# Substitutions in a minibinder against a Flavobacterium DUF4294 protein

The target is a DUF4294 domain-containing protein from Flavobacterium, possibly just one domain of it. Its site is mostly helical, with nonpolar side chains bordered by polar residues and loops.

Target sequence: MEKGESFFIATQILVKLIHRQTGITTFKLIKDLKSGWKAWWSNNAASLYDIDLKAEYDPFKELDDFYIEGMLVKAFREGKLQRQDPAKPIDLAELSATWKERLNKSRKAREEKAAKEKAALEENK

Starting design, a 64-residue helical minibinder: GISVKEIIELFKKNSPKELLKGLKLISIGYENMSKEDIRKRAKKIGISDETFEKLYQIVYMIFN

Backbone model:
Amino acid sequence: MEKGESFFIATQILVKLIHRQTGITTFKLIKDLKSGWKAWWSNNAASLYDIDLKAEYDPFKELDDFYIEGMLVKAFREGKLQRQDPAKPIDLAELSATWKERLNKSRKAREEKAAKEKAALEENK
Amino acid sequence: GISVKEIIELFKKNSPKELLKGLKLISIGYENMSKEDIRKRAKKIGISDETFEKLYQIVYMIFN
């Protein structure tokens, strides 16, 4: 793993975890905590430029969030993260079934496209 | 293990710039340096031992 990549991965997961547990973005959390927000942002924006503080967490919508959900469930189970219900309930069986169907459909569509392209190529030989 | 309440308290008690410096230092050093070597570097850049421990727990959770 490249050095900068591990930092971006860690910050992404942290931002997503905050939204998962509080229902608000890290951006809003910081804004609500800091008096003089505009001056504060002016002083810190360069350090924060590459970080998507407004990122929201939706494991039913985003594949990356589905993978993060799996990691977080493991972290809660192993005690690395103290157990706490998410702000919005997440049914793990429903989540898993949803992505299993989507990824299976995507794989089959890619396989059908590849077979079609191969057959077309052979007809034009 | 660390709680999300403790994470939010880190944001309350510390500047985001300081927290991100510490998080970056720990994330980069995590696979290649001992915890104590990372702590020494964190101390040199002004990160308290208390803040270091919580940031290290976050990185540990993410990469283990």

All structures and binding outcomes here are computed, and none has been checked by experiment. Each variant is built on, and compared with, the best design so far, called the working design. Substituted residues are always the binder's.

## p.Phe63His

Phe63, in helix 4, rests against target Met1, Ser6, Ile9 and Ala10. Taken on its own, histidine here appears to strongly disfavor predicted binding. No reliable pose emerges, perhaps because the smaller, polar ring suits this largely nonpolar patch poorly.

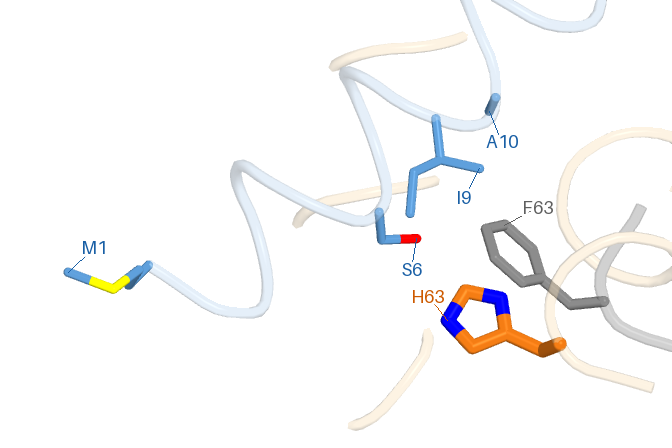
p.Phe63His beside target Met1, Ser6, Ile9 and Ala10, with the old side chain gray, the new one orange and target residues blue. In every panel, a dashed line is a polar contact in that particular model; some don't hold up in repeat predictions, and the text doesn't count them.

## p.Lys12Leu, p.Lys17Thr, p.Ser27Asn and p.Met61Ile

Lys12 touches target Leu33, and Lys17 grazes Asn44 and Ser47. Ser27 meets target Ser6 and Phe7, with a backbone hydrogen bond to the former, while Met61 contacts Ala75, Lys80 and Leu81. Introduce these substitutions and what you get is a steep decline in predicted binding. The placement becomes uncertain. Branched isoleucine may lack methionine's reach, but no substitution is isolated.

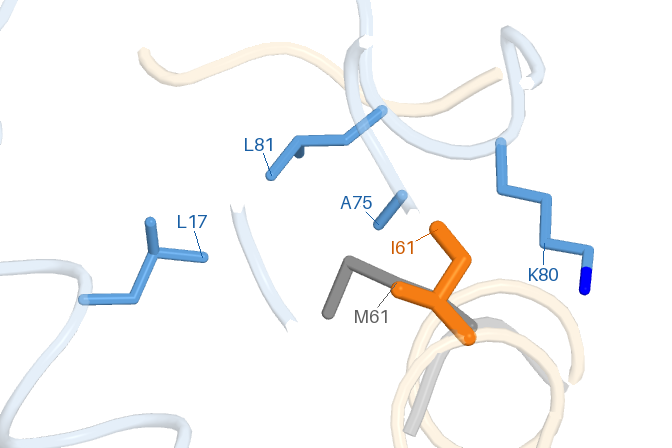
p.Met61Ile, overlaid on the earlier pose, near target Ala75, Lys80 and Leu81.

## p.Phe11Leu and p.Ser15Pro

Phe11, in helix 1, lies against target Ile18, while loop residue Ser15 has no lasting contact. Binding is modelled for the pair, which hurts it badly and leaves no dependable pose. Proline could constrain the turn into helix 2, though the two effects cannot be separated.

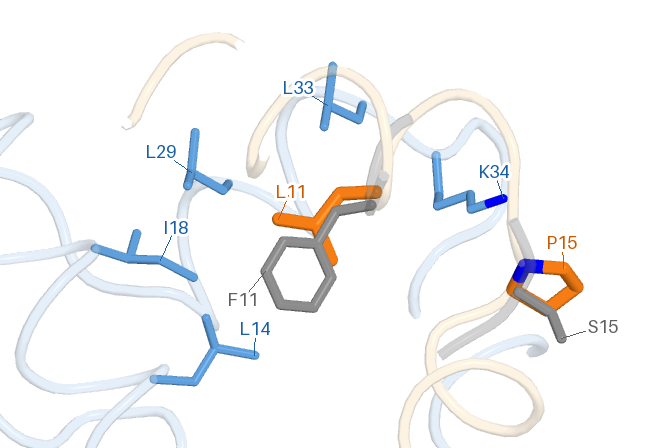
p.Phe11Leu and p.Ser15Pro, with target Ile18, Leu29, Leu33 and Lys34.

## p.Lys12Ala and p.Ser27Val

Lys12 leans on target Leu33, and Ser27, in helix 2, sits against target Ser6 and Phe7. Against the target, this variant is predicted to perform far worse than the working design. Its position is unresolved. Alanine may be too short to reach the leucine, or valine may crowd the space serine fills.

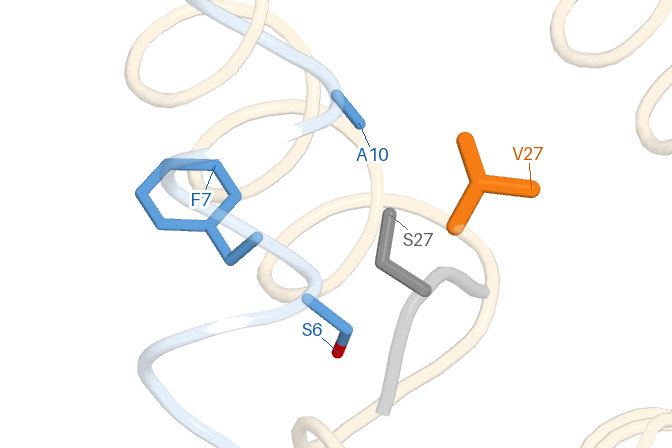
p.Ser27Val, overlaid on the earlier pose, near target Ser6, Phe7 and Ala10.

## p.Ser3Gln, p.Leu23Asn, p.Ile62Val and p.Phe63Leu

Ser3 touches target Gln82, and Leu23 meets Phe7 and Thr11. Ile62 and Phe63 cover the target's first helix around Ala10. Taken together, these substitutions appear to sharply disfavor predicted binding. No convincing complex forms, plausibly because the last three all remove nonpolar bulk facing one helix.

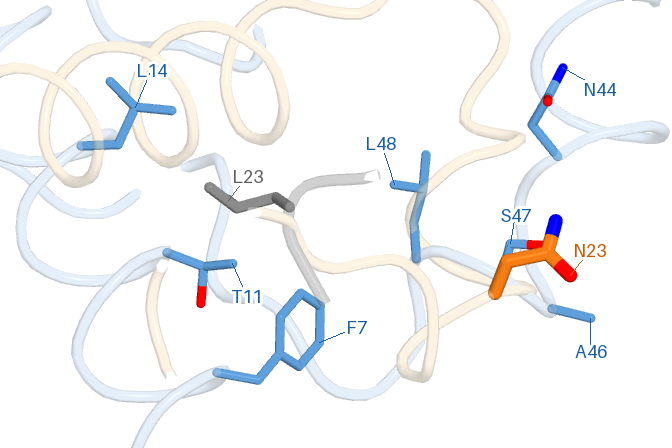
p.Leu23Asn, overlaid on the earlier pose, near target Phe7, Thr11 and Leu14.

## p.Val4Ala, p.Ile8Val, p.Leu23Met and p.Lys24His

Val4 contacts target Leu17 and Gln21, and Ile8 contacts Leu29. Leu23 and Lys24 share target Phe7, with Leu23 also reaching Thr11. Introduce this set and predicted binding falls steeply, with no settled pose. Shortening two side chains in helix 1 may loosen the fit, though the other changes could contribute.

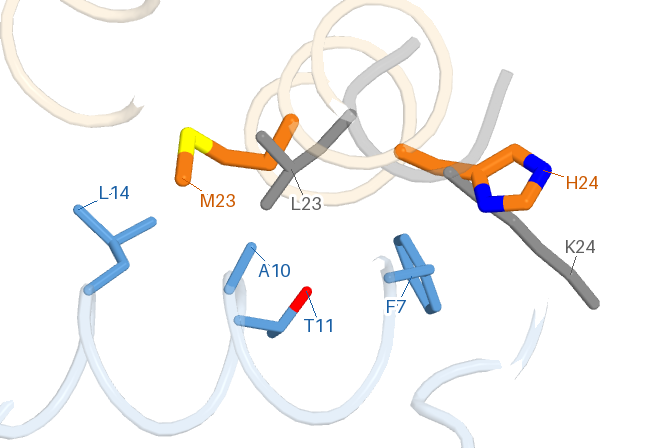
p.Leu23Met and p.Lys24His, with target Phe7, Ala10, Thr11 and Leu14.

## p.Val4Pro

Val4, at the start of helix 1, nestles against target Leu17 and Gln21. Binding is computed for proline here, which hurts it severely. The binder cannot be placed reliably. Proline may fail to reproduce valine's shape, or disturb the neighboring loop that hydrogen-bonds to the target.

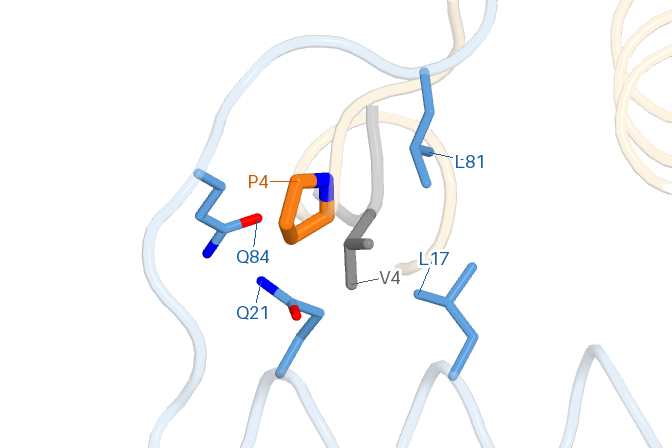
p.Val4Pro, overlaid on the earlier pose, near target Leu17, Gln21 and Leu81.

## p.Gly1Met, p.Ile2Lys, p.Pro16Val and p.Lys24Pro

The backbone of Gly1 and Ile2 hydrogen-bonds to target Gly79, Lys80 and Gln82. Pro16 touches target Trp40, and Lys24 touches Phe7. This variant is predicted to perform much worse than the working design, and its pose is uncertain. Proline within helix 2 is one suspect, since it lacks the amide hydrogen a helix uses.

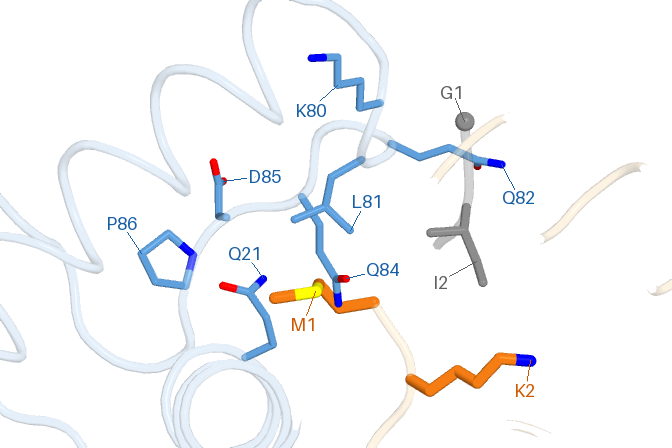
p.Gly1Met and p.Ile2Lys, overlaid on the earlier pose, near target Lys80, Leu81 and Gln82.

## p.Ile58Val

Ile58, in helix 4, only brushes target Leu14. Taken on its own, valine appears to favor predicted binding, and the variant becomes the working design. Val58 makes the same marginal contact, so the contacts do not explain the gain.

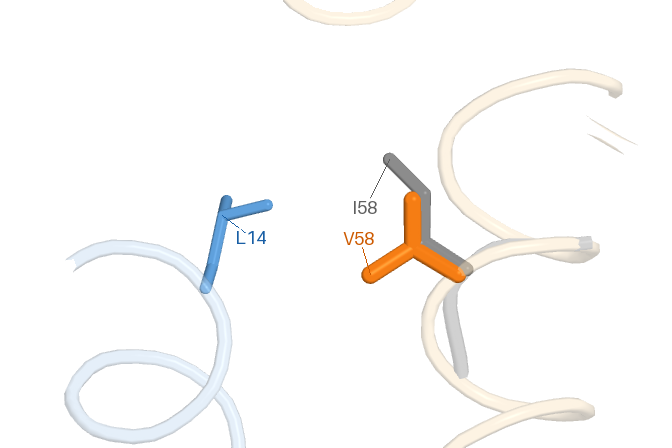
p.Ile58Val beside target Leu14.

## p.Ile8Met

Ile8, in helix 1, presses against target Leu29. Introduce methionine and what you get is a large decline in predicted binding, without a trustworthy pose. Both residues are nonpolar, which suggests that isoleucine's particular shape matters.

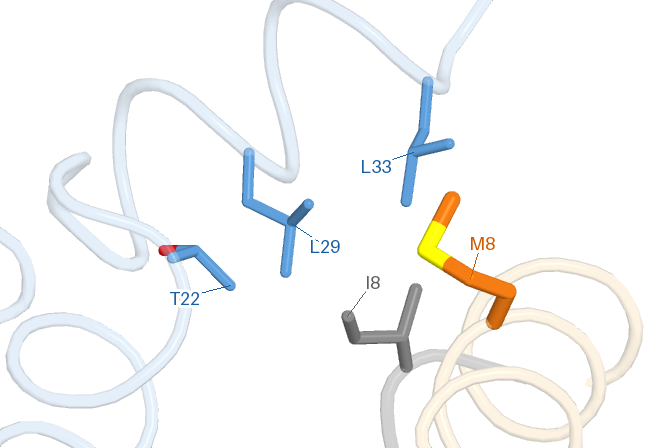
p.Ile8Met, overlaid on the earlier pose, near target Thr22, Leu29 and Leu33.

## p.Phe11Ile

In the working design, Phe11 contacts target Ile18, Thr26 and Ile30 and makes a backbone hydrogen bond to Lys34. Binding is modelled for isoleucine, which hurts it greatly. No clear placement results. Branching next to the backbone may fit this helical position poorly.

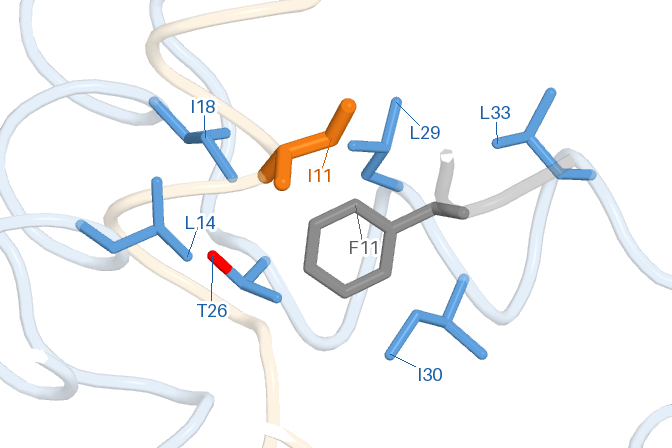
p.Phe11Ile, overlaid on the earlier pose, near target Ile18, Thr26 and Ile30.

## p.Phe11Leu and p.Ile28Glu

Phe11 again starts against target Ile18, Thr26 and Ile30, while Ile28, in helix 2, touches target Lys3. This variant is predicted to perform better than the working design and replaces it.

Leu11 keeps the backbone bond to target Lys34 but gives up the ring's packing. Glu28 still touches Lys3, and its negative charge plausibly suits that lysine, although no salt bridge appears. Binder Leu23 and Val58 now pack against target Leu14, while Ile7, Met61 and Phe63 lose target Ile18, Ala75 and Ala10, respectively. Neither substitution earns sole credit, but leucine's tolerance here casts suspicion on p.Ser15Pro in the earlier pairing.

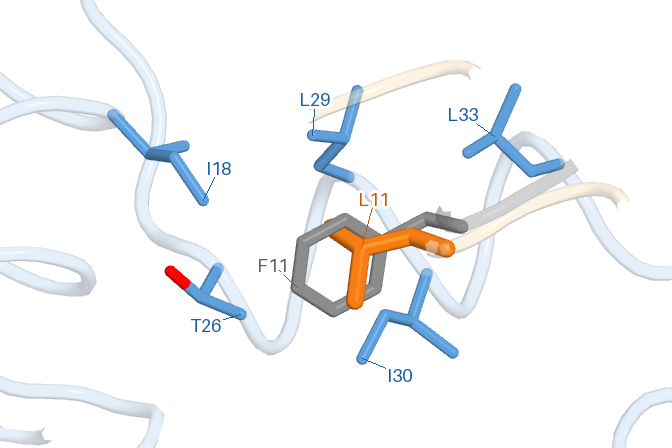
p.Phe11Leu, with target Ile18, Thr26 and Ile30.

## p.Ile2Met, p.Leu11Phe, p.Lys24Arg and p.Asn64Ala

Ile2 forms backbone hydrogen bonds with target Lys80 and Gln82, Leu11 with Lys34, and Asn64 with Lys80. Lys24 lies on target Phe7. Taken together, these substitutions appear to heavily disfavor predicted binding.

Phe11 recovers its packing and Arg24 keeps target Phe7, but Met2 and Ala64 lose their bonds to target Lys80. Binder Met61 also leaves that lysine, Gly1 loses its bond to target Gln82, and Leu23 leaves target Leu14. The weakened hold on the target loop probably outweighs the recovered packing.

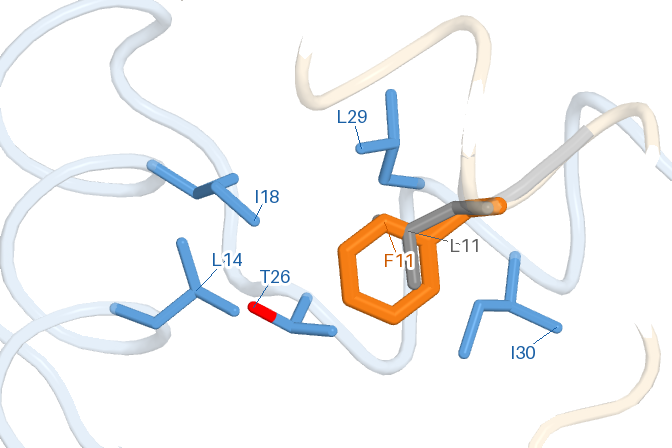
p.Leu11Phe, with target Ile18, Thr26 and Ile30.

## p.Gly1Leu and p.Val4Ile

Gly1 hydrogen-bonds through its backbone to target Gly79 and Gln82, and Val4 meets Leu17 and Gln21. Introduce both substitutions and the result is a sharp decline in predicted binding. The pose is no longer well defined, perhaps because added bulk at either position displaces the binder's N-terminus.

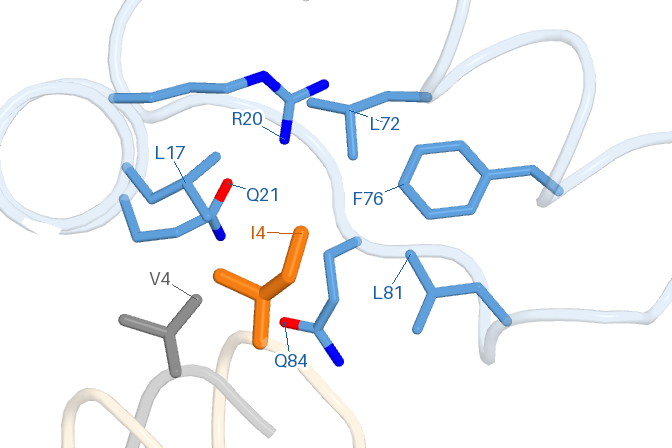
p.Val4Ile, with target Leu17, Gln21 and Leu81.

## p.Gly29Asp, p.Asp49Glu, p.Glu50Lys and p.Val58Ile

Gly29 in helix 2, and Asp49 and Glu50 in helix 4, make no persistent target contact. Val58 rests on target Leu14. Binding is computed for the set, which helps it, and all four are carried forward.

Asp29 forms a salt bridge with target Lys3, a plausible but unisolated source of the gain. Glu49 and Lys50 remain without steady contacts, and Ile58 keeps target Leu14. Binder Met61 regains target Ala75, while Leu23 loses target Thr11. Restoring isoleucine at 58 may be helpful here or simply outweighed.

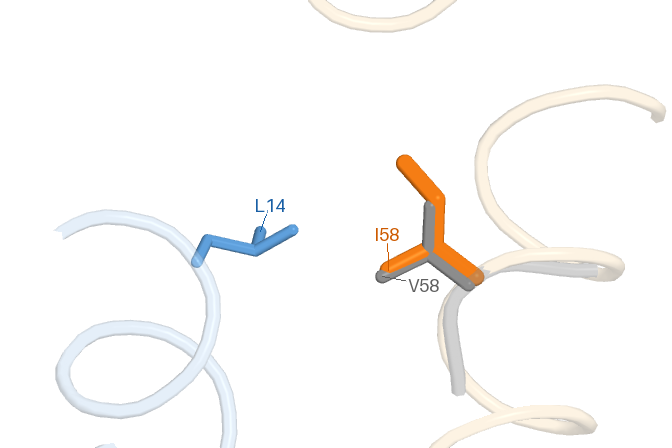
p.Val58Ile beside target Leu14.

## p.Ile8Met, p.Leu23Tyr, p.Met61Phe and p.Phe63Tyr

Ile8 contacts target Leu29, and Leu23 meets Phe7, Ala10 and Leu14. Met61 touches target Ala75, Lys80 and Leu81, and Phe63 covers Met1, Ser6 and Ile9. This variant is predicted to perform far worse than the working design, with no credible pose. The larger aromatics may crowd the interface, but p.Ile8Met, already unfavorable alone, could suffice.

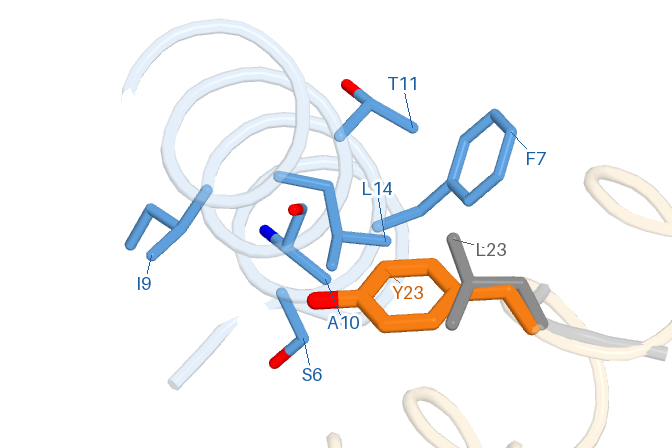
p.Leu23Tyr, overlaid on the earlier pose, near target Phe7, Ala10 and Leu14.

## The final design and what the target wants

The best design carries p.Phe11Leu, p.Ile28Glu, p.Gly29Asp, p.Asp49Glu and p.Glu50Lys. Its interface is confidently modelled, and its predicted binding is far better than the starting design's.

Final sequence: GISVKEIIELLKKNSPKELLKGLKLISEDYENMSKEDIRKRAKKIGISEKTFEKLYQIVYMIFN

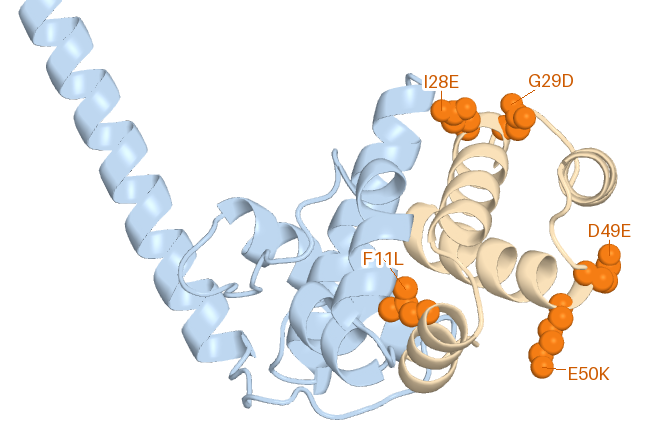
The final complex, with the target pale blue, the binder pale orange and side chains that differ from the start as orange spheres.

The predictions favor closely fitted nonpolar side chains. The clearest cases are binder Val4 against target Leu17 and Gln21, Ile8 against Leu29, and Phe63 against Met1, Ser6 and Ile9. Binder Pro16, Leu20, Leu23, Met61 and Ile62 extend that surface, though none is tested alone. Position 11 accepts leucine or phenylalanine, and position 58 valine or isoleucine.

At the edges, the predictions favor acidic binder residues at 28 and 29 beside target Lys3, and intact backbone hydrogen bonds from binder Gly1, Ile2 and Asn64 to the target loop spanning Gly79 to Gln82. They argue against binder Pro4, Met8, Ile11 and His63, each unfavorable alone. On weaker evidence from combined changes, they also discourage new prolines at 15 or 24 and larger side chains at 1 or 27.